Minibinder mutations at the surface of a Bacteroidota penicillinase repressor

The binder covered a mostly helical surface of the penicillinase repressor from Bacteroidota, where an exposed phenylalanine and proline lay between small polar side chains and a group of basic ones. All structures and binding effects described here, however plausible, were computed and not measured.

Target sequence: MKRVFLGELEEVVLLTVATLQEAAYCALITQTIDQQMGRSISFPTVHTTLQRLAEKGFVSSQMGGATAERGGRQKRLFSVTTVGQRALIESRQLRSQLWNQIPTEVVQLWGA

Starting binder, 63 residues: SNRREKVEEMKSYVRYLKGDEEAVEKESREIEGYLEAELFEEFYLDEMDYYKEQVKKKIAAMQ

The predicted pose of the binder on its target:
């Protein structure tokens, strides 16, 4: 079984593609991350990250776009592949296993 | 060449959109990285669409 590795930014971008489903194009991915994470992220950074995810087989893409019929230019849409889905699931499962090992009373002391 | 002109165009949008010189320089270097990219034209068109939309939002927020 092949072990899957995701960098922190790769995971955020891949999750964002998953949340946007059939509407995930680079500009919207960038806008969503910028708005939701409270941290500046640039279009070229997201674009480069998407290329790295594609090279790893975690995303695929094709031309399309919901607004193209109004004279807008079609956009490249990204989707999470089966390999990418597995990477996200495994990452979440590992974190969950570690979180569950922290005693509840300790987490309560943190103010959570 | 035509790519160099497009790179400089993108950088001018970055300078307008961002007030922090460090952020401008970082994004400008990232744009330079596309100069020899196979998909340069697709990236250019998509990136300019994004920048133009950001400019419209900035102007609307000032008005």
């Amino acid at each position: 079984m092949k072990r899957v590795f995701l960098g922190e930014l790769e995971e955020v971008v891949l999750l964002t593609v998953a949340t946007l489903q059939e509407a995930a194009y680079c500009a919207l991915i960038t806008q969503t991350i910028d708005q939701q994470m409270g941290r500046s992220i640039s279009f070229p950074t997201v674009h480069t990250t998407l290329q790295r995810l594609a090279e790893k087989g975690f995303v695929s893409s094709q031309m399309g776009g919901a607004t193209a019929e109004r004279g807008g230019r079609q956009k490249r849409l990204f989707s999470v592949t089966t390999v990418g889905q597995r990477a996200l699931i495994e990452s979440r499962q590992l974190r969950s296993q570690l979180w569950n090992q922290i005693p509840t009373e300790v987490v309560q002391l943190w103010g959570a | 060449s035509n790519r160099r002109e497009k790179v400089e165009e993108m950088k001018s949008y970055v300078r307008y959109l961002k007030g922090d010189e460090e952020a401008v320089e970082k994004e400008s270097r990232e744009i330079e990285g596309y100069l020899e990219a196979e998909l340069f034209e697709e990236f250019y068109l998509d990136e300019m669409d994004y920048y133009k939309e950001q400019v419209k939002k900035k102007i609307a927020a000032m008005q």

At the outset, the binder's second helix met target Ser42, Pro44 and Thr45. Its third helix crossed target Phe43 and formed salt bridges with target Arg73, Lys75 and Arg76. Each variant was made from the best binder so far, called the parent.

The variant with p.Glu27Ser and p.Lys57Met ranked worse than the starting design. Binder Glu27 had rested against target Ser42 and Pro44, while binder Lys57 had only grazed target Gln31. The variant could not be placed reliably on the target, so its contacts offered no explanation.

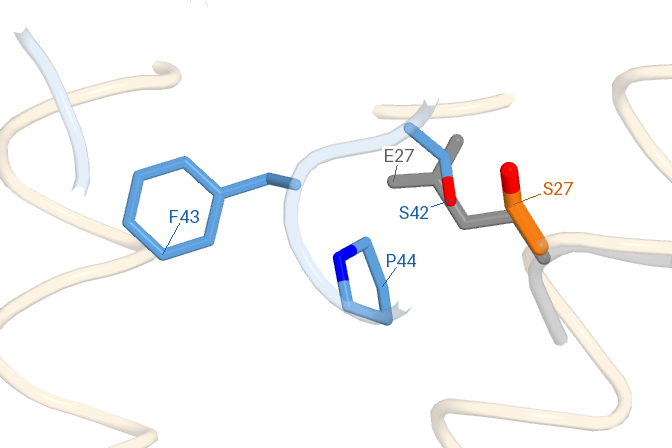
Binder p.Glu27Ser near target Ser42, Phe43 and Pro44, with the old side chain gray, the new one orange and target residues blue. Dashes in these pictures mark polar contacts in a single prediction; the text counts only contacts that most of the models share.

For p.Glu47Phe and p.Asp49Glu, both in the third helix, predicted affinity rose sharply. Binder Phe47 lay against target Phe43 and Pro44, as the glutamate had, and binder Glu49 kept the salt bridges to target Arg73 and Lys75. Elsewhere, binder Tyr34 left target Pro44 and hydrogen-bonded to the side chain and backbone of target Thr48, while binder Phe43 gained packing against target Phe43. Removing a charge from a nonpolar patch may have helped, although neither mutation was tested alone. This variant became the parent.

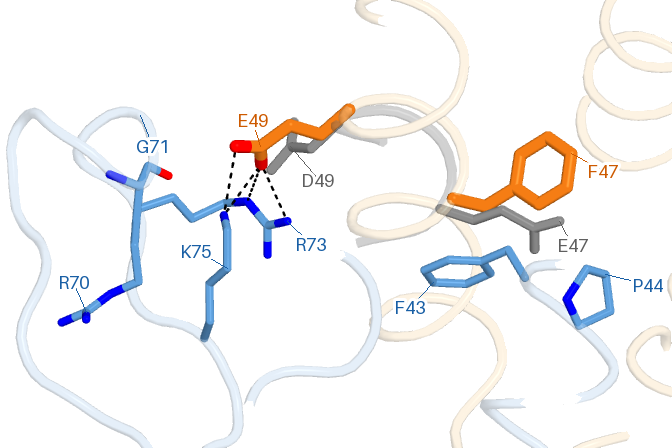
Binder p.Glu47Phe and p.Asp49Glu with target Phe43, Pro44, Arg73 and Lys75.

The second-helix pair p.Lys26Tyr and p.Glu27Tyr was strongly disfavored by the calculation. Binder position 26 remained at the fringe of target Thr45. Binder Tyr27 still met target Ser42 and added a hydrogen bond to target Ser40, but lost target Pro44. The new bond apparently did not compensate for the other changes.

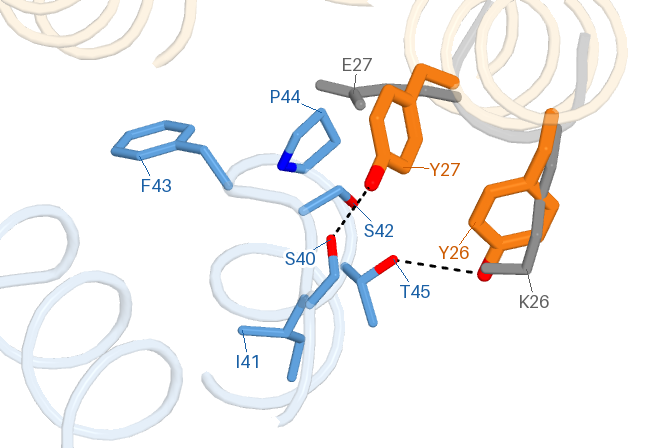
Binder p.Lys26Tyr and p.Glu27Tyr with target Ser40, Ser42, Pro44 and Thr45.

Combining p.Lys18Ser with p.Tyr34Ser made predicted affinity fall steeply. Binder Lys18, in a loop, had only brushed target Ser42, whereas binder Tyr34 had packed against target His47 and hydrogen-bonded to both it and target Thr48. Neither serine held a steady contact. Nearby contacts also shifted, with binder Glu30 losing its bond to target Ser42 and gaining one to the backbone of target Thr45. Loss of the tyrosine seemed the likelier cause.

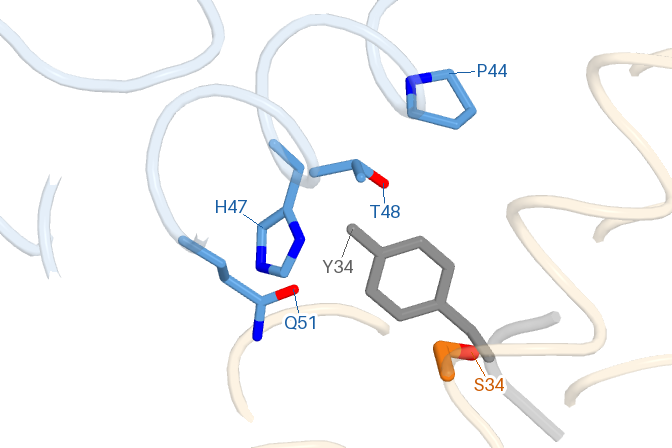
Binder p.Tyr34Ser with target Pro44, His47, Thr48 and Gln51.

The predicted effect of p.Tyr34Phe with p.Asp46Asn was strongly negative. Binder Phe34 lay against target Pro44 and His47 but, lacking a hydroxyl, made none of the tyrosine's hydrogen bonds. Binder Asn46 stayed against target Phe43, while a neutral hydrogen bond replaced the salt bridge to target Arg73. Both mutations roughly preserved shape, which suggested that polar chemistry mattered at one or both sites.

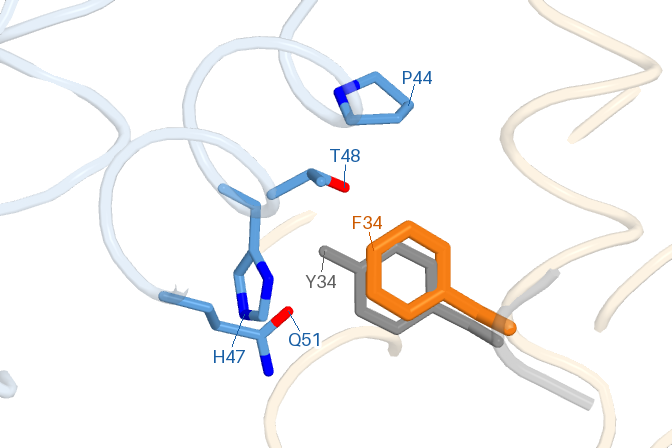
Binder p.Tyr34Phe with target Pro44, His47 and Thr48.

A variant carrying p.Tyr34Leu and p.Phe47Tyr ranked worse than the parent. Binder Leu34 still touched target His47 but had no hydrogen bonds to it or to target Thr48. Binder Tyr47 covered target Phe43 and Pro44 as the phenylalanine had, so the visible loss was at binder position 34.

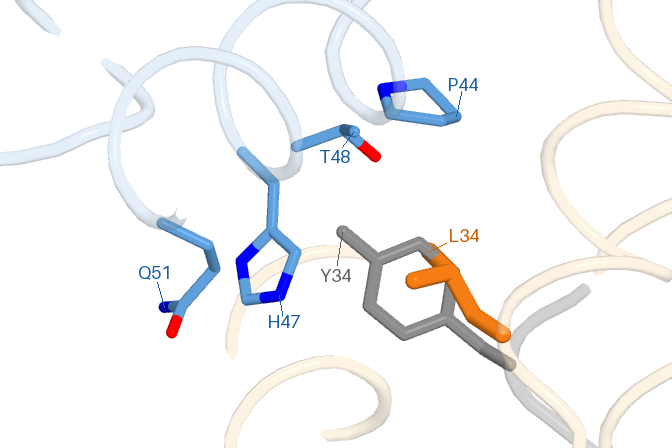
Binder p.Tyr34Leu beside target His47 and Thr48.

Together, p.Glu42Lys and p.Glu49Leu were computed to be highly unfavorable. In the parent, binder Glu42 had paired with target Arg76, and binder Glu49 with target Arg73 and Lys75. No dependable arrangement of the complex emerged. Reversing one negative charge and removing another plausibly spoiled the match to this basic region.

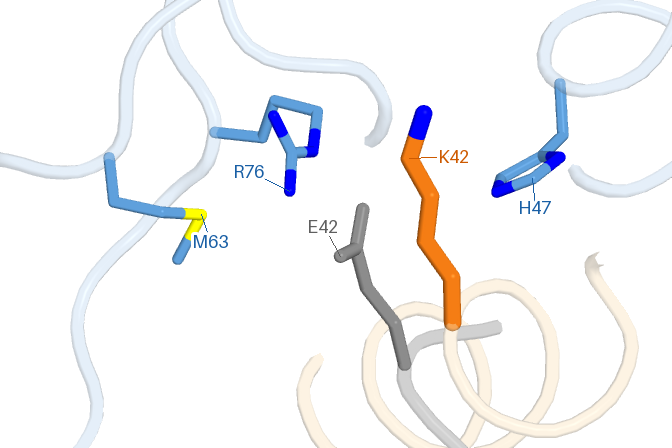
Binder p.Glu42Lys with target His47, Met63 and Arg76.

With p.Glu27Ser and p.Glu49Leu, predicted affinity fell far below the parent's. The short binder Ser27 lost target Pro44 and scarcely reached target Ser42. Binder Leu49 could not form salt bridges and only skimmed target Arg70 and Arg73. Either the thinner packing or the missing charge could have accounted for the decline.

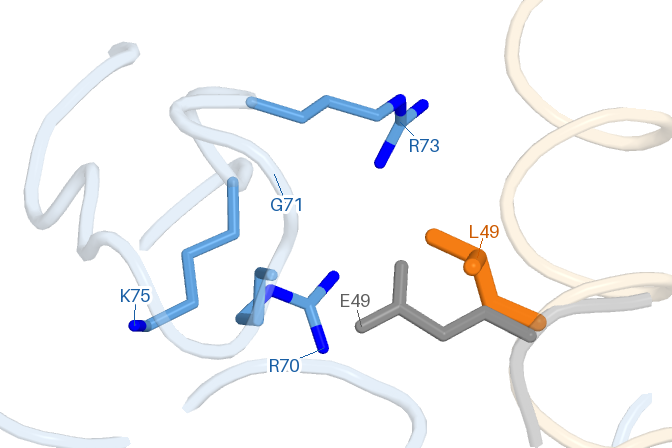
Binder p.Glu49Leu with target Arg70, Arg73 and Lys75.

The combination of p.Tyr34Trp and p.Tyr51Val was disfavored by the calculation. Binder Trp34 retained packing against target His47 and a hydrogen bond to target Thr48, but lost the bonds to that histidine and to the threonine's backbone. In the third helix, binder Val51 gave up the tyrosine's contact with target Phe43. Tryptophan thus appeared to reproduce only part of the role of binder Tyr34.

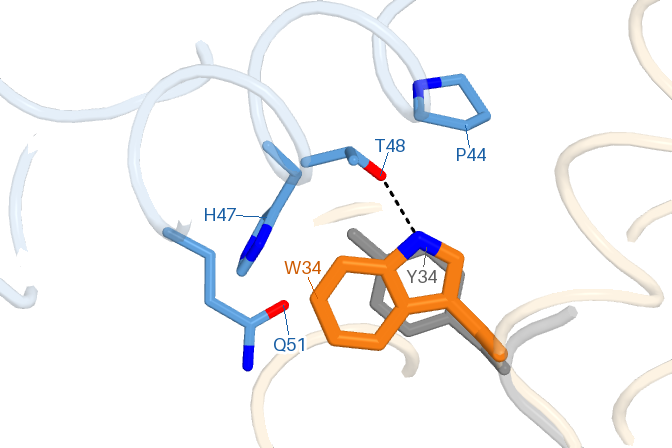
Binder p.Tyr34Trp beside target His47, Thr48 and Gln51.

Introducing p.Glu27Asn and p.Tyr50Ser had a large negative predicted effect. Binder Asn27 hydrogen-bonded to target Ser42 in place of the glutamate's packing. Binder Tyr50, in the third helix, had spanned target Ala27, Thr30 and Phe43, whereas serine hardly reached even the alanine. Removing the ring probably left that surface poorly covered, though its share of the loss was not isolated.

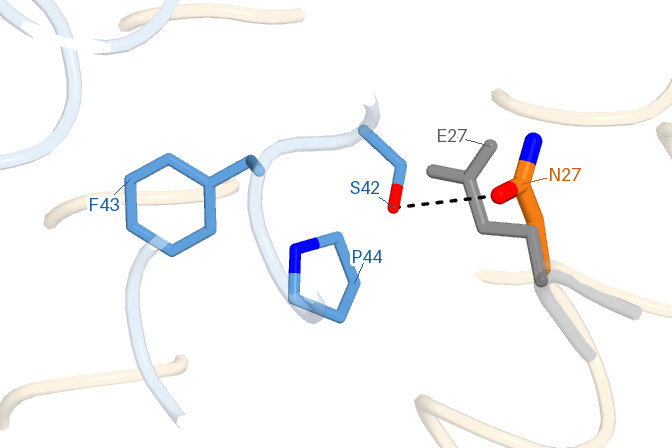
Binder p.Glu27Asn with target Ser42, Phe43 and Pro44.

The variant pairing p.Tyr34Phe with p.Phe47Tyr ranked far worse. Binder Phe34 again sat against target Pro44 and His47 without hydrogen bonds, while binder Tyr47 preserved the contacts with target Phe43 and Pro44. This pointed to the lost hydroxyl, but the contacts did not explain why leucine at binder position 34 had cost less alongside the same second mutation.

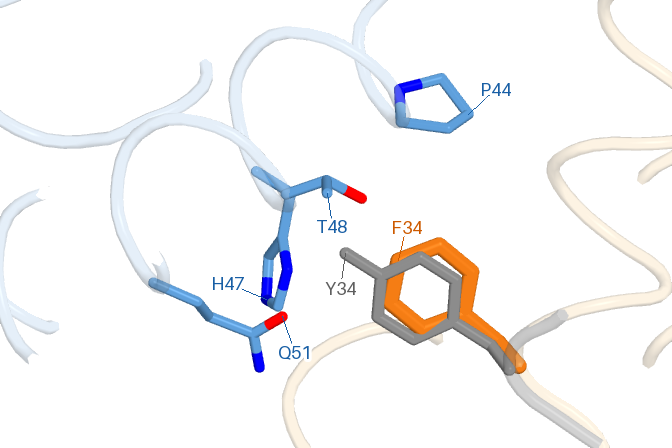
Binder p.Tyr34Phe among target Pro44, His47, Thr48 and Gln51.

The neighboring mutations p.Glu42Trp and p.Phe43His were computed to be very unfavorable. They removed the acid that had paired with target Arg76 and put a more polar ring where the binder had met target Phe43, Pro44 and His47. Either might have been costly, but the modelled complex was too uncertain to show new contacts.

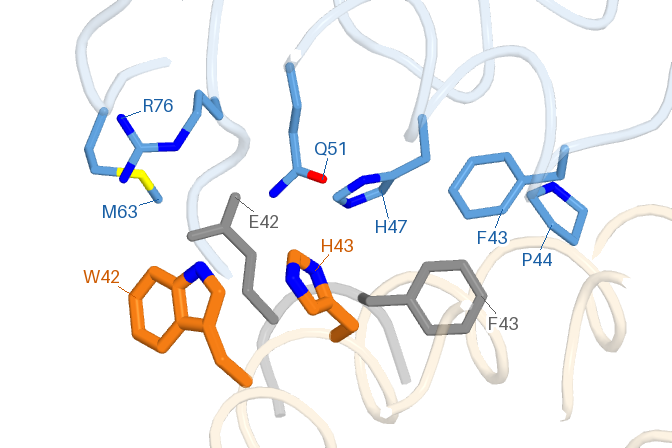
Binder p.Glu42Trp and p.Phe43His with target Phe43, Pro44, His47 and Arg76.

After p.Glu27Leu and p.Phe43Met, predicted affinity fell markedly. Binder Leu27 kept target Ser42 but not Pro44, and binder Met43 kept target His47 but not Phe43 or Pro44. Both new side chains were hydrophobic, yet neither engaged the nonpolar patch, suggesting that shape and reach mattered too.

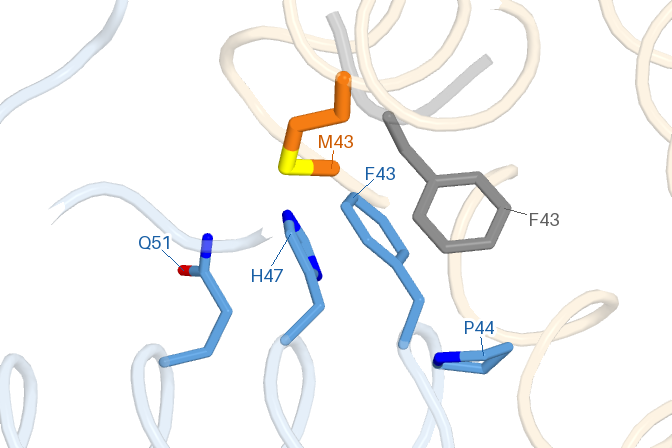
Binder p.Phe43Met with target Phe43, Pro44 and His47.

The mutations p.Lys18Arg and p.Glu27Phe were heavily disfavored by the calculation. Binder Arg18 traded a glancing contact with target Ser42 for one with target Ser40. Binder Phe27 lay against target Pro44 but lost target Ser42. Like the other replacements with a modelled contact there, it did not span both residues as glutamate had, which may have contributed.

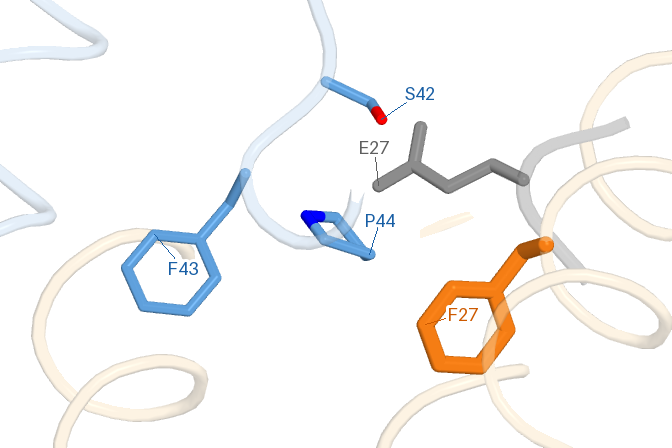
Binder p.Glu27Phe beside target Ser42 and Pro44.

The variant with p.Phe47Ala and p.Met62Gln ranked better and became the parent. Binder Ala47 still touched target Phe43 but no longer Pro44, and binder Tyr51 also lost its packing against target Phe43. Binder position 62, near the end of the third helix, had no lasting target contact before or after. The contacts did not explain the gain, and neither mutation could be credited alone, but a ring at binder position 47 was evidently dispensable.

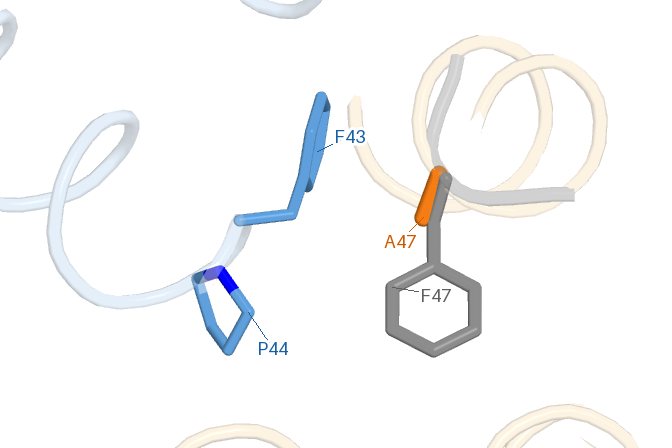
Binder p.Phe47Ala with target Phe43 and Pro44.

On this parent, p.Tyr34Phe with p.Ala47Tyr had a strongly negative predicted effect. Binder Tyr47 reached target Phe43 and Pro44, and binder Tyr51 regained target Phe43. Binder Phe34 packed against target Pro44 and His47 but lost the hydrogen bonds to target His47 and Thr48. Added packing apparently could not replace those bonds, and the larger residue at binder position 47 may have carried its own cost.

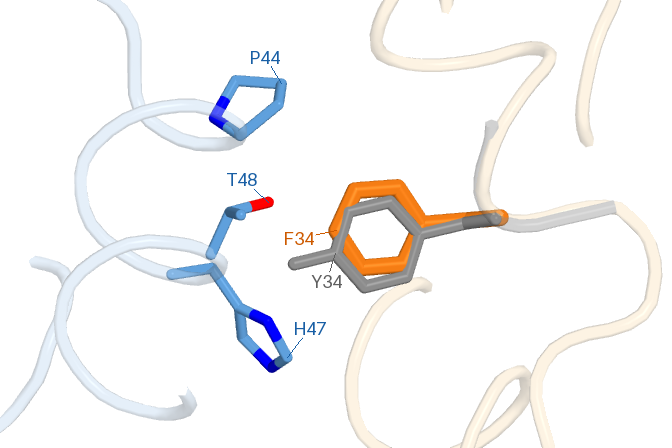
Binder p.Tyr34Phe near target Pro44, His47 and Thr48.

The best design overall carried p.Glu47Ala, p.Asp49Glu and p.Met62Gln relative to the start. It ranked far better than the starting binder, and its interface was predicted with confidence.

Final binder: SNRREKVEEMKSYVRYLKGDEEAVEKESREIEGYLEAELFEEFYLDAMEYYKEQVKKKIAAQQ

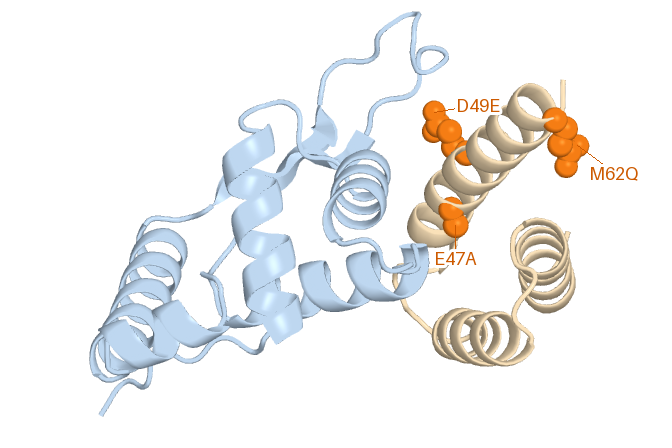
The whole final complex, with the target pale blue, the binder pale orange and side chains that differ from the start as orange spheres.

On the binder's second helix, the predictions favored tyrosine at position 34, with its ring against target His47 and its hydroxyl bonded to target His47 and Thr48. They also favored binder Glu27 lying across target Ser42 and Pro44. Binder Glu30, which was never mutated, hydrogen-bonded to target Ser42 and Thr45.

On the third helix, they favored aromatic rings around target Phe43, with binder Phe43 also reaching target Pro44 and His47, and binder Tyr50 reaching target Ala27 and Thr30. An uncharged residue suited binder position 47, and alanine was enough. Acids at binder positions 42, 46 and 49 matched the basic cluster of target Arg73, Lys75 and Arg76, while binder Lys57 added a hydrogen bond to target Gln31.

Because the mutations came in pairs, these single-position preferences remained inferences. The predictions argued against removing the binder's Tyr34 hydroxyl, replacing its Glu27, giving up its Phe43 or Tyr50, and neutralizing or reversing the acids that faced the target's basic cluster.